# Fitting a minibinder to a phenylalanine and its acidic neighbours

A phenylalanine sat in the middle of this binding site, its greasy ring projecting from a helix otherwise rich in aspartate and glutamate. The protein carrying it was a response regulator from a Chloroflexota bacterium, possibly just one domain of the full chain, and the design set against it was a helical minibinder of 64 residues.

Target sequence: MTSDEPEATTHNETNRQTILLVVDDDEDIGEFIAQALKDETPYQVLHVTDAARALETINSIKPSLFILDYSLPGIDGLKLADHLHLVEGLETIPIVMMSAVSPPAKEMRKRKITFLSKPFELNDLFATIEKLLAEQKK

Starting binder: MSAERRREYLEIIEKFYERAERELSPEEYEEFLRVFEGPRRRLNNGSPESFRKFIERIARFLGL

All structures and changes in binding described here were computed, not measured, and these predictions may be mistaken.

That phenylalanine was the target's Phe32. The binder met it with Ile12 from helix 1 and with Arg52, Ile55 and Glu56 from helix 3. Helix 1 also ran along the target from Asp39 at one end to Asp26 and Asp28 at the other. A script chose the mutations, and each mutant was built on, and compared with, the best design so far, called the current lead.

## The aspartate pair and helix 3

With tyrosine in place of the binder's Arg19, predicted affinity fell sharply. The arginine, on helix 1, had formed salt bridges with the target's Asp26 and Asp28. The mutant could not be placed on the target with any confidence, so the tyrosine's contacts were unknown. A neutral ring was plausibly a poor substitute for a positive charge between neighbouring carboxylates.

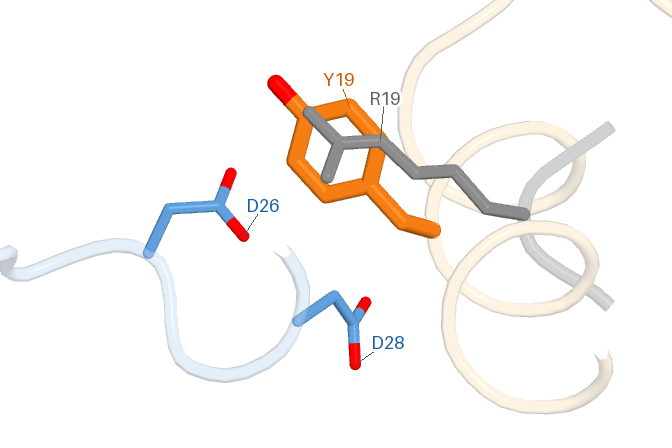
Tyrosine in place of Arg19 near the target's Asp26 and Asp28, with the old side chain gray, the new one orange and target residues blue. In every panel, a dashed line is a polar contact in that particular model; the description keeps to bonds found in a majority of the models.

Glutamine in place of Glu56, on binder helix 3, raised predicted affinity, and this mutant became the current lead. Both side chains lay against the target's Phe32 and Leu122, but the hydrogen bond moved from the backbone of Leu122 to that of Phe120. Glutamine has nearly the shape of glutamate without the charge, which probably made it easier to tuck against hydrophobic residues on an acidic surface.

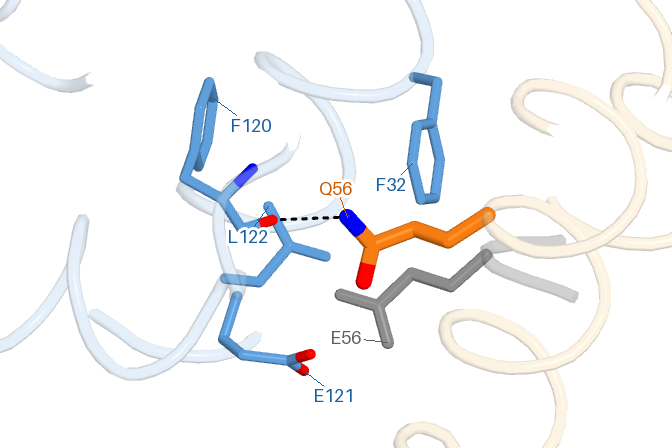
Glutamine in place of Glu56, beside the target's Phe32, Phe120, Glu121 and Leu122.

A turn further along the helix, glutamate in place of Ala59 brought a large fall in predicted affinity. The alanine had only grazed the target's Ile29, whereas the glutamate pressed against Phe32. The likely cost was a carboxylate taken partly out of water and given no compensating partner. The lead kept its alanine.

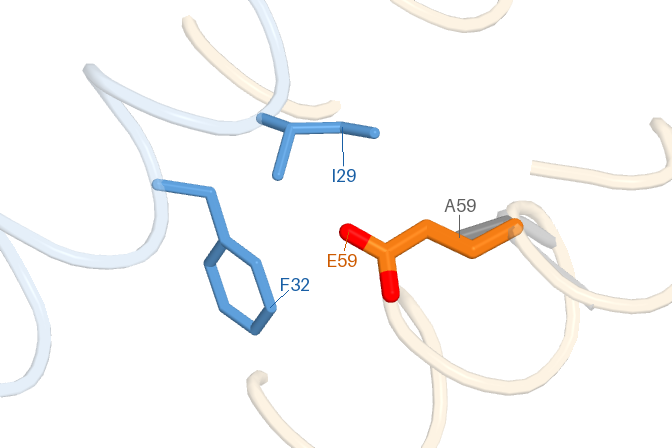
Glutamate in place of Ala59, with the target's Ile29 and Phe32.

Proline in place of the binder's Arg60 also sent predicted affinity far down. Arginine had rested on the target's Pro119 and paired with Glu121, and proline made no lasting contact at all. Proline also lacks the backbone hydrogen that a helix needs, so it may have distorted the end of helix 3. This mutant could not separate the two effects.

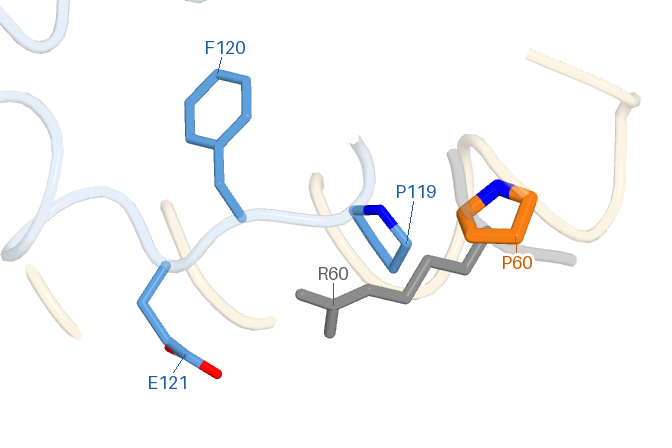
Proline in place of Arg60, near the target's Pro119, Phe120 and Glu121.

## Helix 1, from Asp28 to Asp39

When the binder carried tryptophan in place of Phe16, predicted affinity dropped steeply. The new ring sat on the target's Asp28 and Ile29, as the old one had, but packing was lost elsewhere: binder Glu8 came away from Gln35, Ile12 from Phe32, and Leu64 from Ile29. This suggested that the larger ring did not fit the space and shifted the surrounding interface.

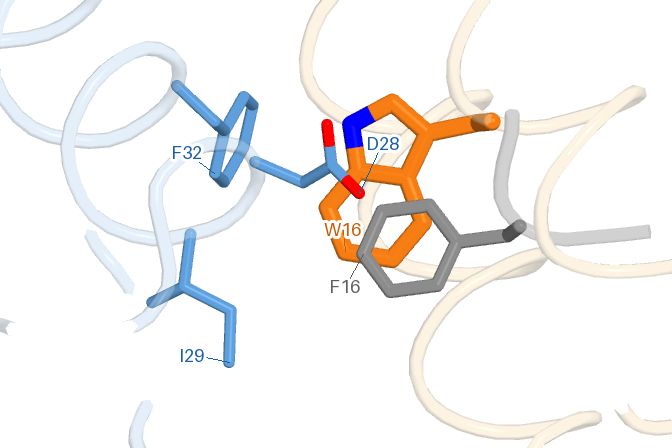
Tryptophan in place of Phe16, against the target's Asp28, Ile29 and Phe32.

Lysine in place of Arg19 lowered predicted affinity by a wide margin. Lysine kept the salt bridges to the target's Asp26 and Asp28 and added packing on Asp28. Elsewhere, binder Phe16 reached Phe32 and binder Arg22 paired with Asp28. Nothing in these contacts explained the fall, and the lead retained arginine.

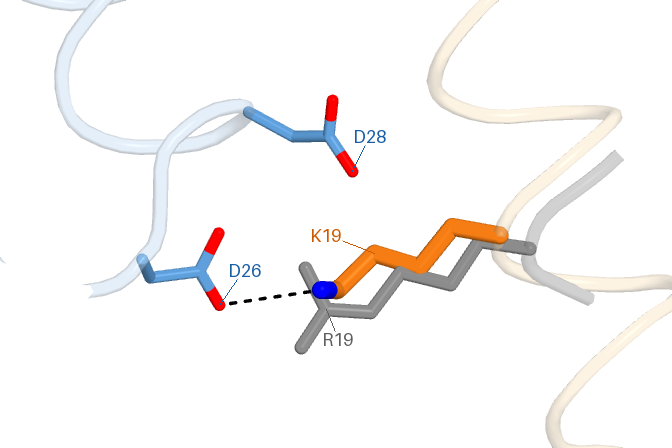
Lysine in place of Arg19, facing the target's Asp26 and Asp28.

Predicted affinity rose with lysine in place of Glu8, and the mutation was carried forward. The binder's glutamate had both hydrogen-bonded to the target's Gln35 and leaned on it, while lysine kept only the packing. A gain despite a lost hydrogen bond pointed to charge. With Glu31 and Asp39 flanking Gln35 on the target helix, removing a negative charge probably relieved some repulsion.

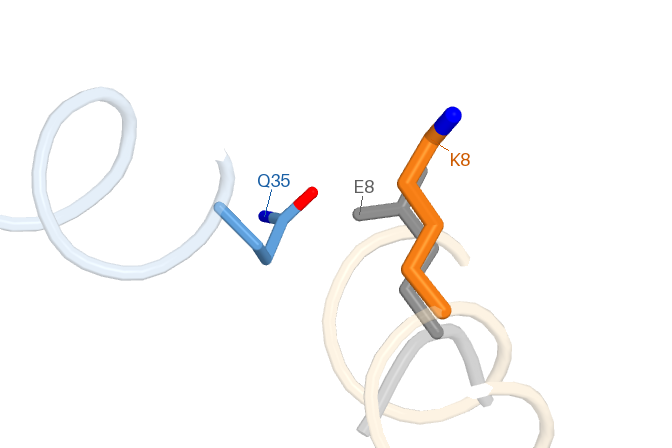
Lysine in place of Glu8, next to the target's Gln35.

The next mutant combined glutamine in place of Arg5 with isoleucine in place of Pro48. Its predicted affinity rose, making it the current lead. On helix 1, position 5 traded a salt bridge with the target's Asp39 for a hydrogen bond and stayed packed against it. On helix 3, isoleucine settled onto that same aspartate, which proline had scarcely reached. The binder's Tyr9 also gained contact with Phe32. A snugger fit around Asp39 may have made up for the lost charge pair, but neither mutation could be credited alone.

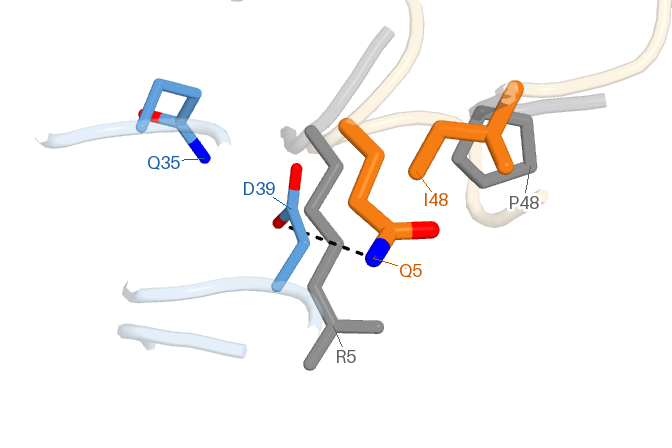
Glutamine in place of Arg5 and isoleucine in place of Pro48, with the target's Gln35 and Asp39.

## The rim of the interface and the surface beyond

Methionine in place of Ala59 left predicted affinity about level, so it was not kept. The longer side chain reached both Ile29 and Phe32 on the target. Meanwhile the binder's Arg52 picked up Phe126 but gave up its packing on Glu40 and a salt bridge it had by then formed with Asp39. Gains and losses may have cancelled. Since methionine was tolerated, the earlier trouble with glutamate here looked more like a matter of charge than of size.

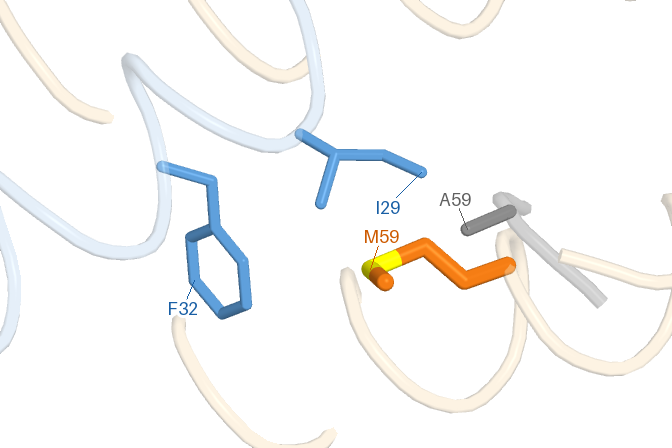
Methionine in place of Ala59, beside the target's Ile29 and Phe32.

With glutamine in place of Glu49, on binder helix 3, predicted affinity held steady and the lead stood. Glutamate had just brushed the target's Asn123, and glutamine just brushed Glu40. The same substitution had helped at position 56, but this residue was probably too peripheral for its charge to matter much.

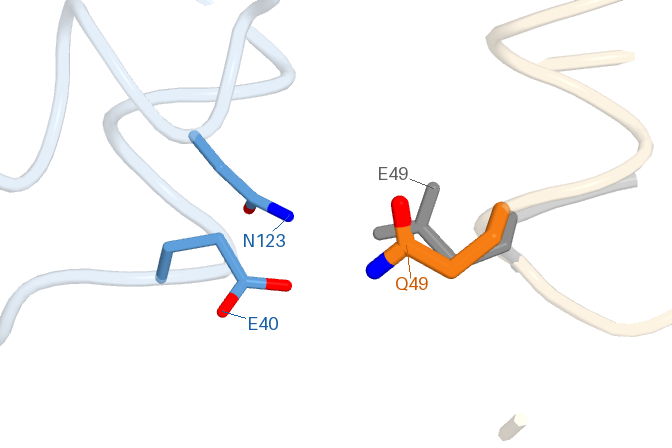
Glutamine in place of Glu49, near the target's Glu40 and Asn123.

Threonine in place of Ser2 made no real difference to predicted affinity and was set aside. In the loop at the binder's N-terminus, neither small hydroxyl-bearing side chain held a contact with the target.

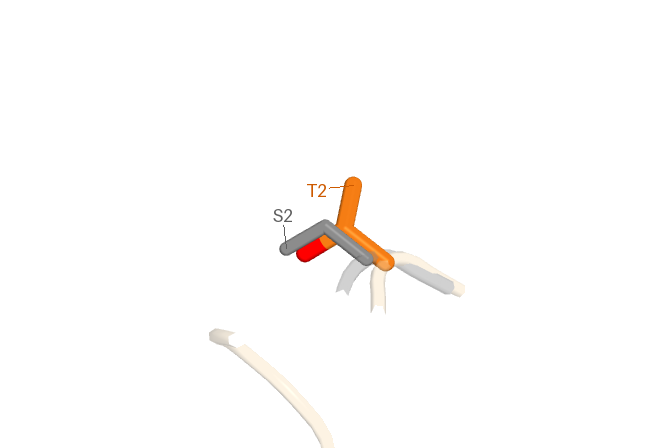
Threonine in place of Ser2, with no target residue close enough to draw.

Nor did predicted affinity move appreciably with phenylalanine in place of Tyr17, which was also left behind. Although it was next to Phe16 on binder helix 1, this ring did not engage the target, with or without its hydroxyl.

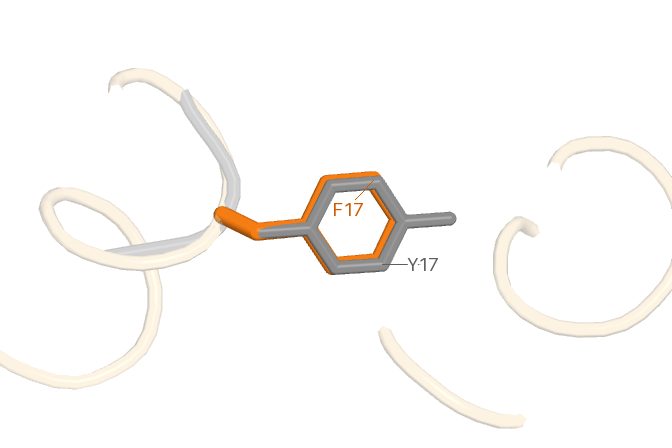
Phenylalanine in place of Tyr17, too far from the target for any of its residues to appear.

Glutamate in place of the binder's Gln5 lowered predicted affinity. Glutamine had packed against the target's Asp39 and hydrogen-bonded to it, whereas glutamate put a negative charge close to another negative charge. The two side chains are almost the same shape, so repulsion and the lost hydrogen bond were the natural explanation. Gln5 stayed.

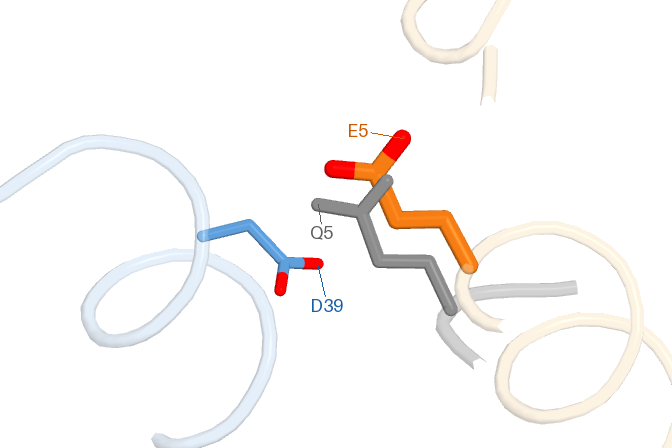
Glutamate in place of Gln5, next to the target's Asp39.

A mutant with methionine in place of Arg57 roughly matched the current lead in predicted affinity and did not replace it. Unlike its neighbour Gln56, this position on binder helix 3 had no persistent contact with the target before or after.

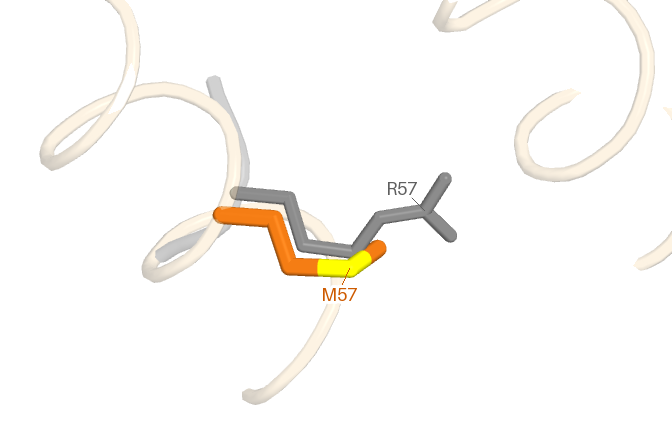
Methionine in place of Arg57, with no target residue in drawing range.

Arginine in place of the binder's Glu28 likewise left predicted affinity essentially unchanged, and the lead stayed as it was. Both side chains, on helix 2, were out of contact with the target. Together with the result at position 57, this suggested that where a charge sat mattered more than the binder's net charge.

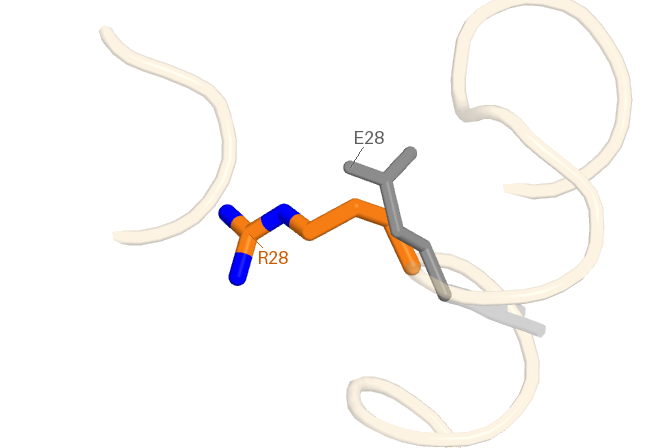
Arginine in place of the binder's Glu28, with no target residue near enough to show.

## Contacts along the Phe32 helix

Lysine in place of Arg19, now combined with aspartate in place of Glu49, gave about the same predicted affinity as the current lead, and neither was adopted. Lysine again paired with the target's Asp26 and Asp28 and packed on Asp28, while the shorter acid at position 49 lost the faint touch on Asn123. Binder Arg60 gained packing on Pro119, and Tyr9 lost its packing on Asp39. Lysine alone had been very costly in an earlier lead. The difference could have come from Asp49 or from the mutations adopted since, and the contacts did not settle which.

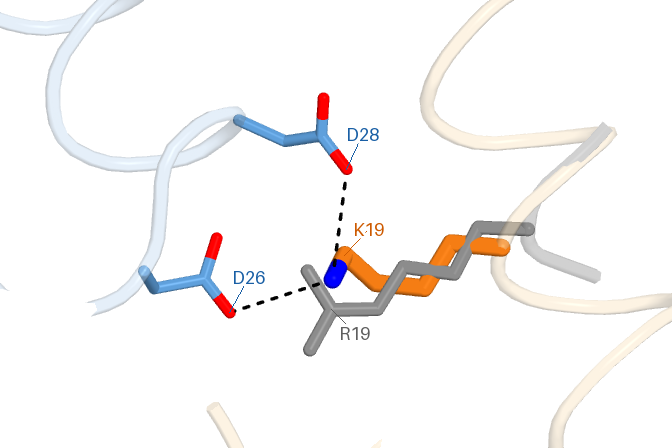
Lysine in place of Arg19 in the double mutant, with the target's Asp26 and Asp28.

Pairing glutamine in place of Lys8 with methionine in place of Ile55 produced a steep fall in predicted affinity. Gln8 kept the packing on the target's Gln35 and added a hydrogen bond, and Met55 lay on Phe32 as isoleucine had. The binder's Arg52, however, lost its salt bridge with Asp39. Flexible methionine may have fitted the ring less well than branched isoleucine, but the blame could not be assigned to either mutation. Both were discarded.

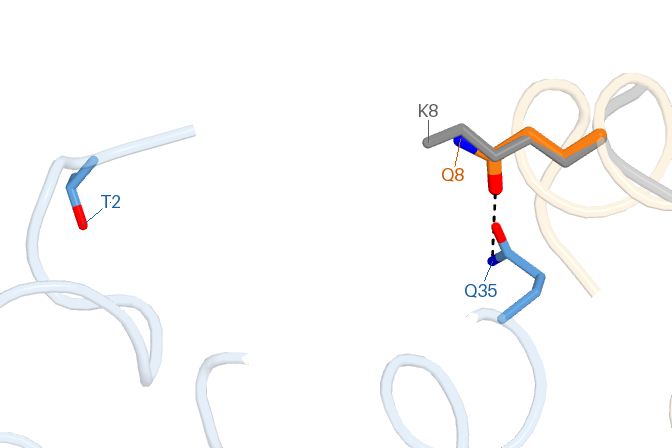
Glutamine in place of Lys8 in the double mutant, near the target's Thr2 and Gln35.

With threonine in place of Lys8, predicted affinity was about unchanged, and the lead kept lysine. Threonine still rested on the target's Gln35, and binder Arg60 gained contact with Pro119. Position 8 therefore did not seem to need a positive charge, supporting the idea that the earlier gain came from removing glutamate.

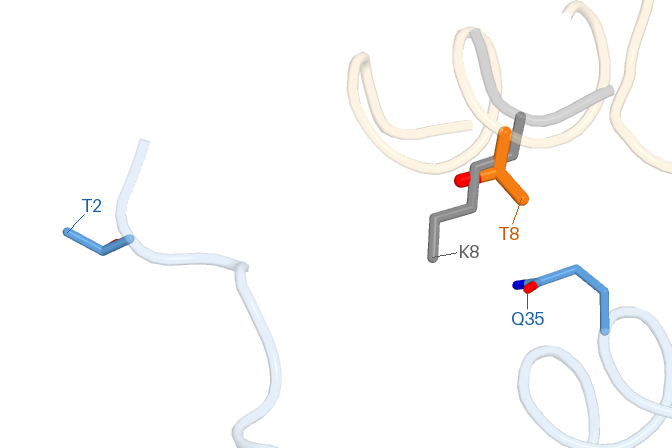
Threonine in place of Lys8, with the target's Thr2 and Gln35.

Tyrosine in place of the binder's Phe16 cut predicted affinity heavily and was not kept. The tyrosine hydrogen-bonded to the backbone of the target's Asp28 and Ile29 and still packed on Asp28, but it lost the packing on Ile29. Like tryptophan, it was larger and more polar than phenylalanine, and this spot appeared to suit the plain ring.

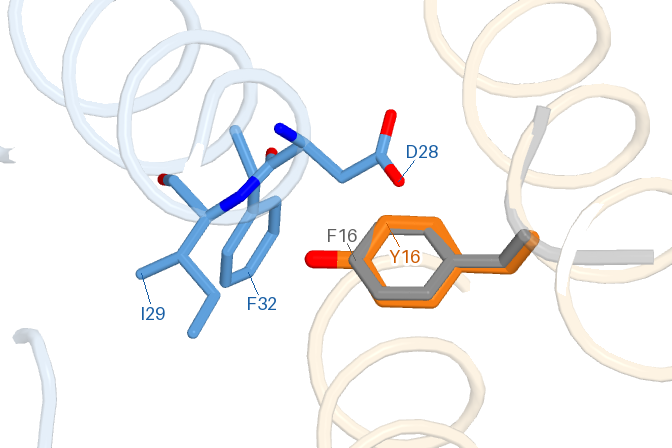
Tyrosine in place of Phe16, beside the target's Asp28, Ile29 and Phe32.

## The interface as a whole

The best design overall carried glutamine in place of Arg5, lysine in place of Glu8, isoleucine in place of Pro48 and glutamine in place of Glu56. Its predicted affinity was far above that of the starting binder, and its interface was modelled with confidence.

Final binder: MSAEQRRKYLEIIEKFYERAERELSPEEYEEFLRVFEGPRRRLNNGSIESFRKFIQRIARFLGL

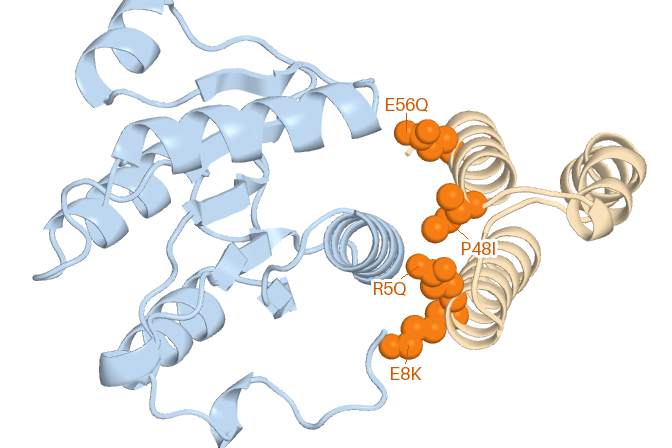
The whole final complex, with the target pale blue, the binder pale orange and the side chains that differ from the start as orange spheres.

For this target, the predictions favored a close, largely hydrophobic cover over Phe32, supplied by the binder's Tyr9, Ile12, Ile55, Gln56 and the long chain of Arg52. Beside it, Phe16 and Leu64 covered the target's Ile29. Position 16 called for phenylalanine over either larger aromatic, position 56 for a neutral amide over an acid, and position 59 accepted alanine or methionine.

Around that centre, the favored design answered the target's acids with positive or hydrogen-bonding side chains. Arg19 faced Asp26 and Asp28, and was a more dependable choice than lysine. Lys15 paired with Glu31 and Arg52 with Asp39 and Glu40, although neither position was varied. Gln5, Tyr9 and Ile48 enclosed Asp39, while either lysine or threonine served at position 8 against Gln35.

The predictions argued against glutamate at binder positions 5, 8, 56 and 59, tyrosine at 19, proline at 60, and the combination of Gln8 with Met55. Positions 2, 17, 28, 49 and 57, at or beyond the rim, offered little to gain with the substitutions tried.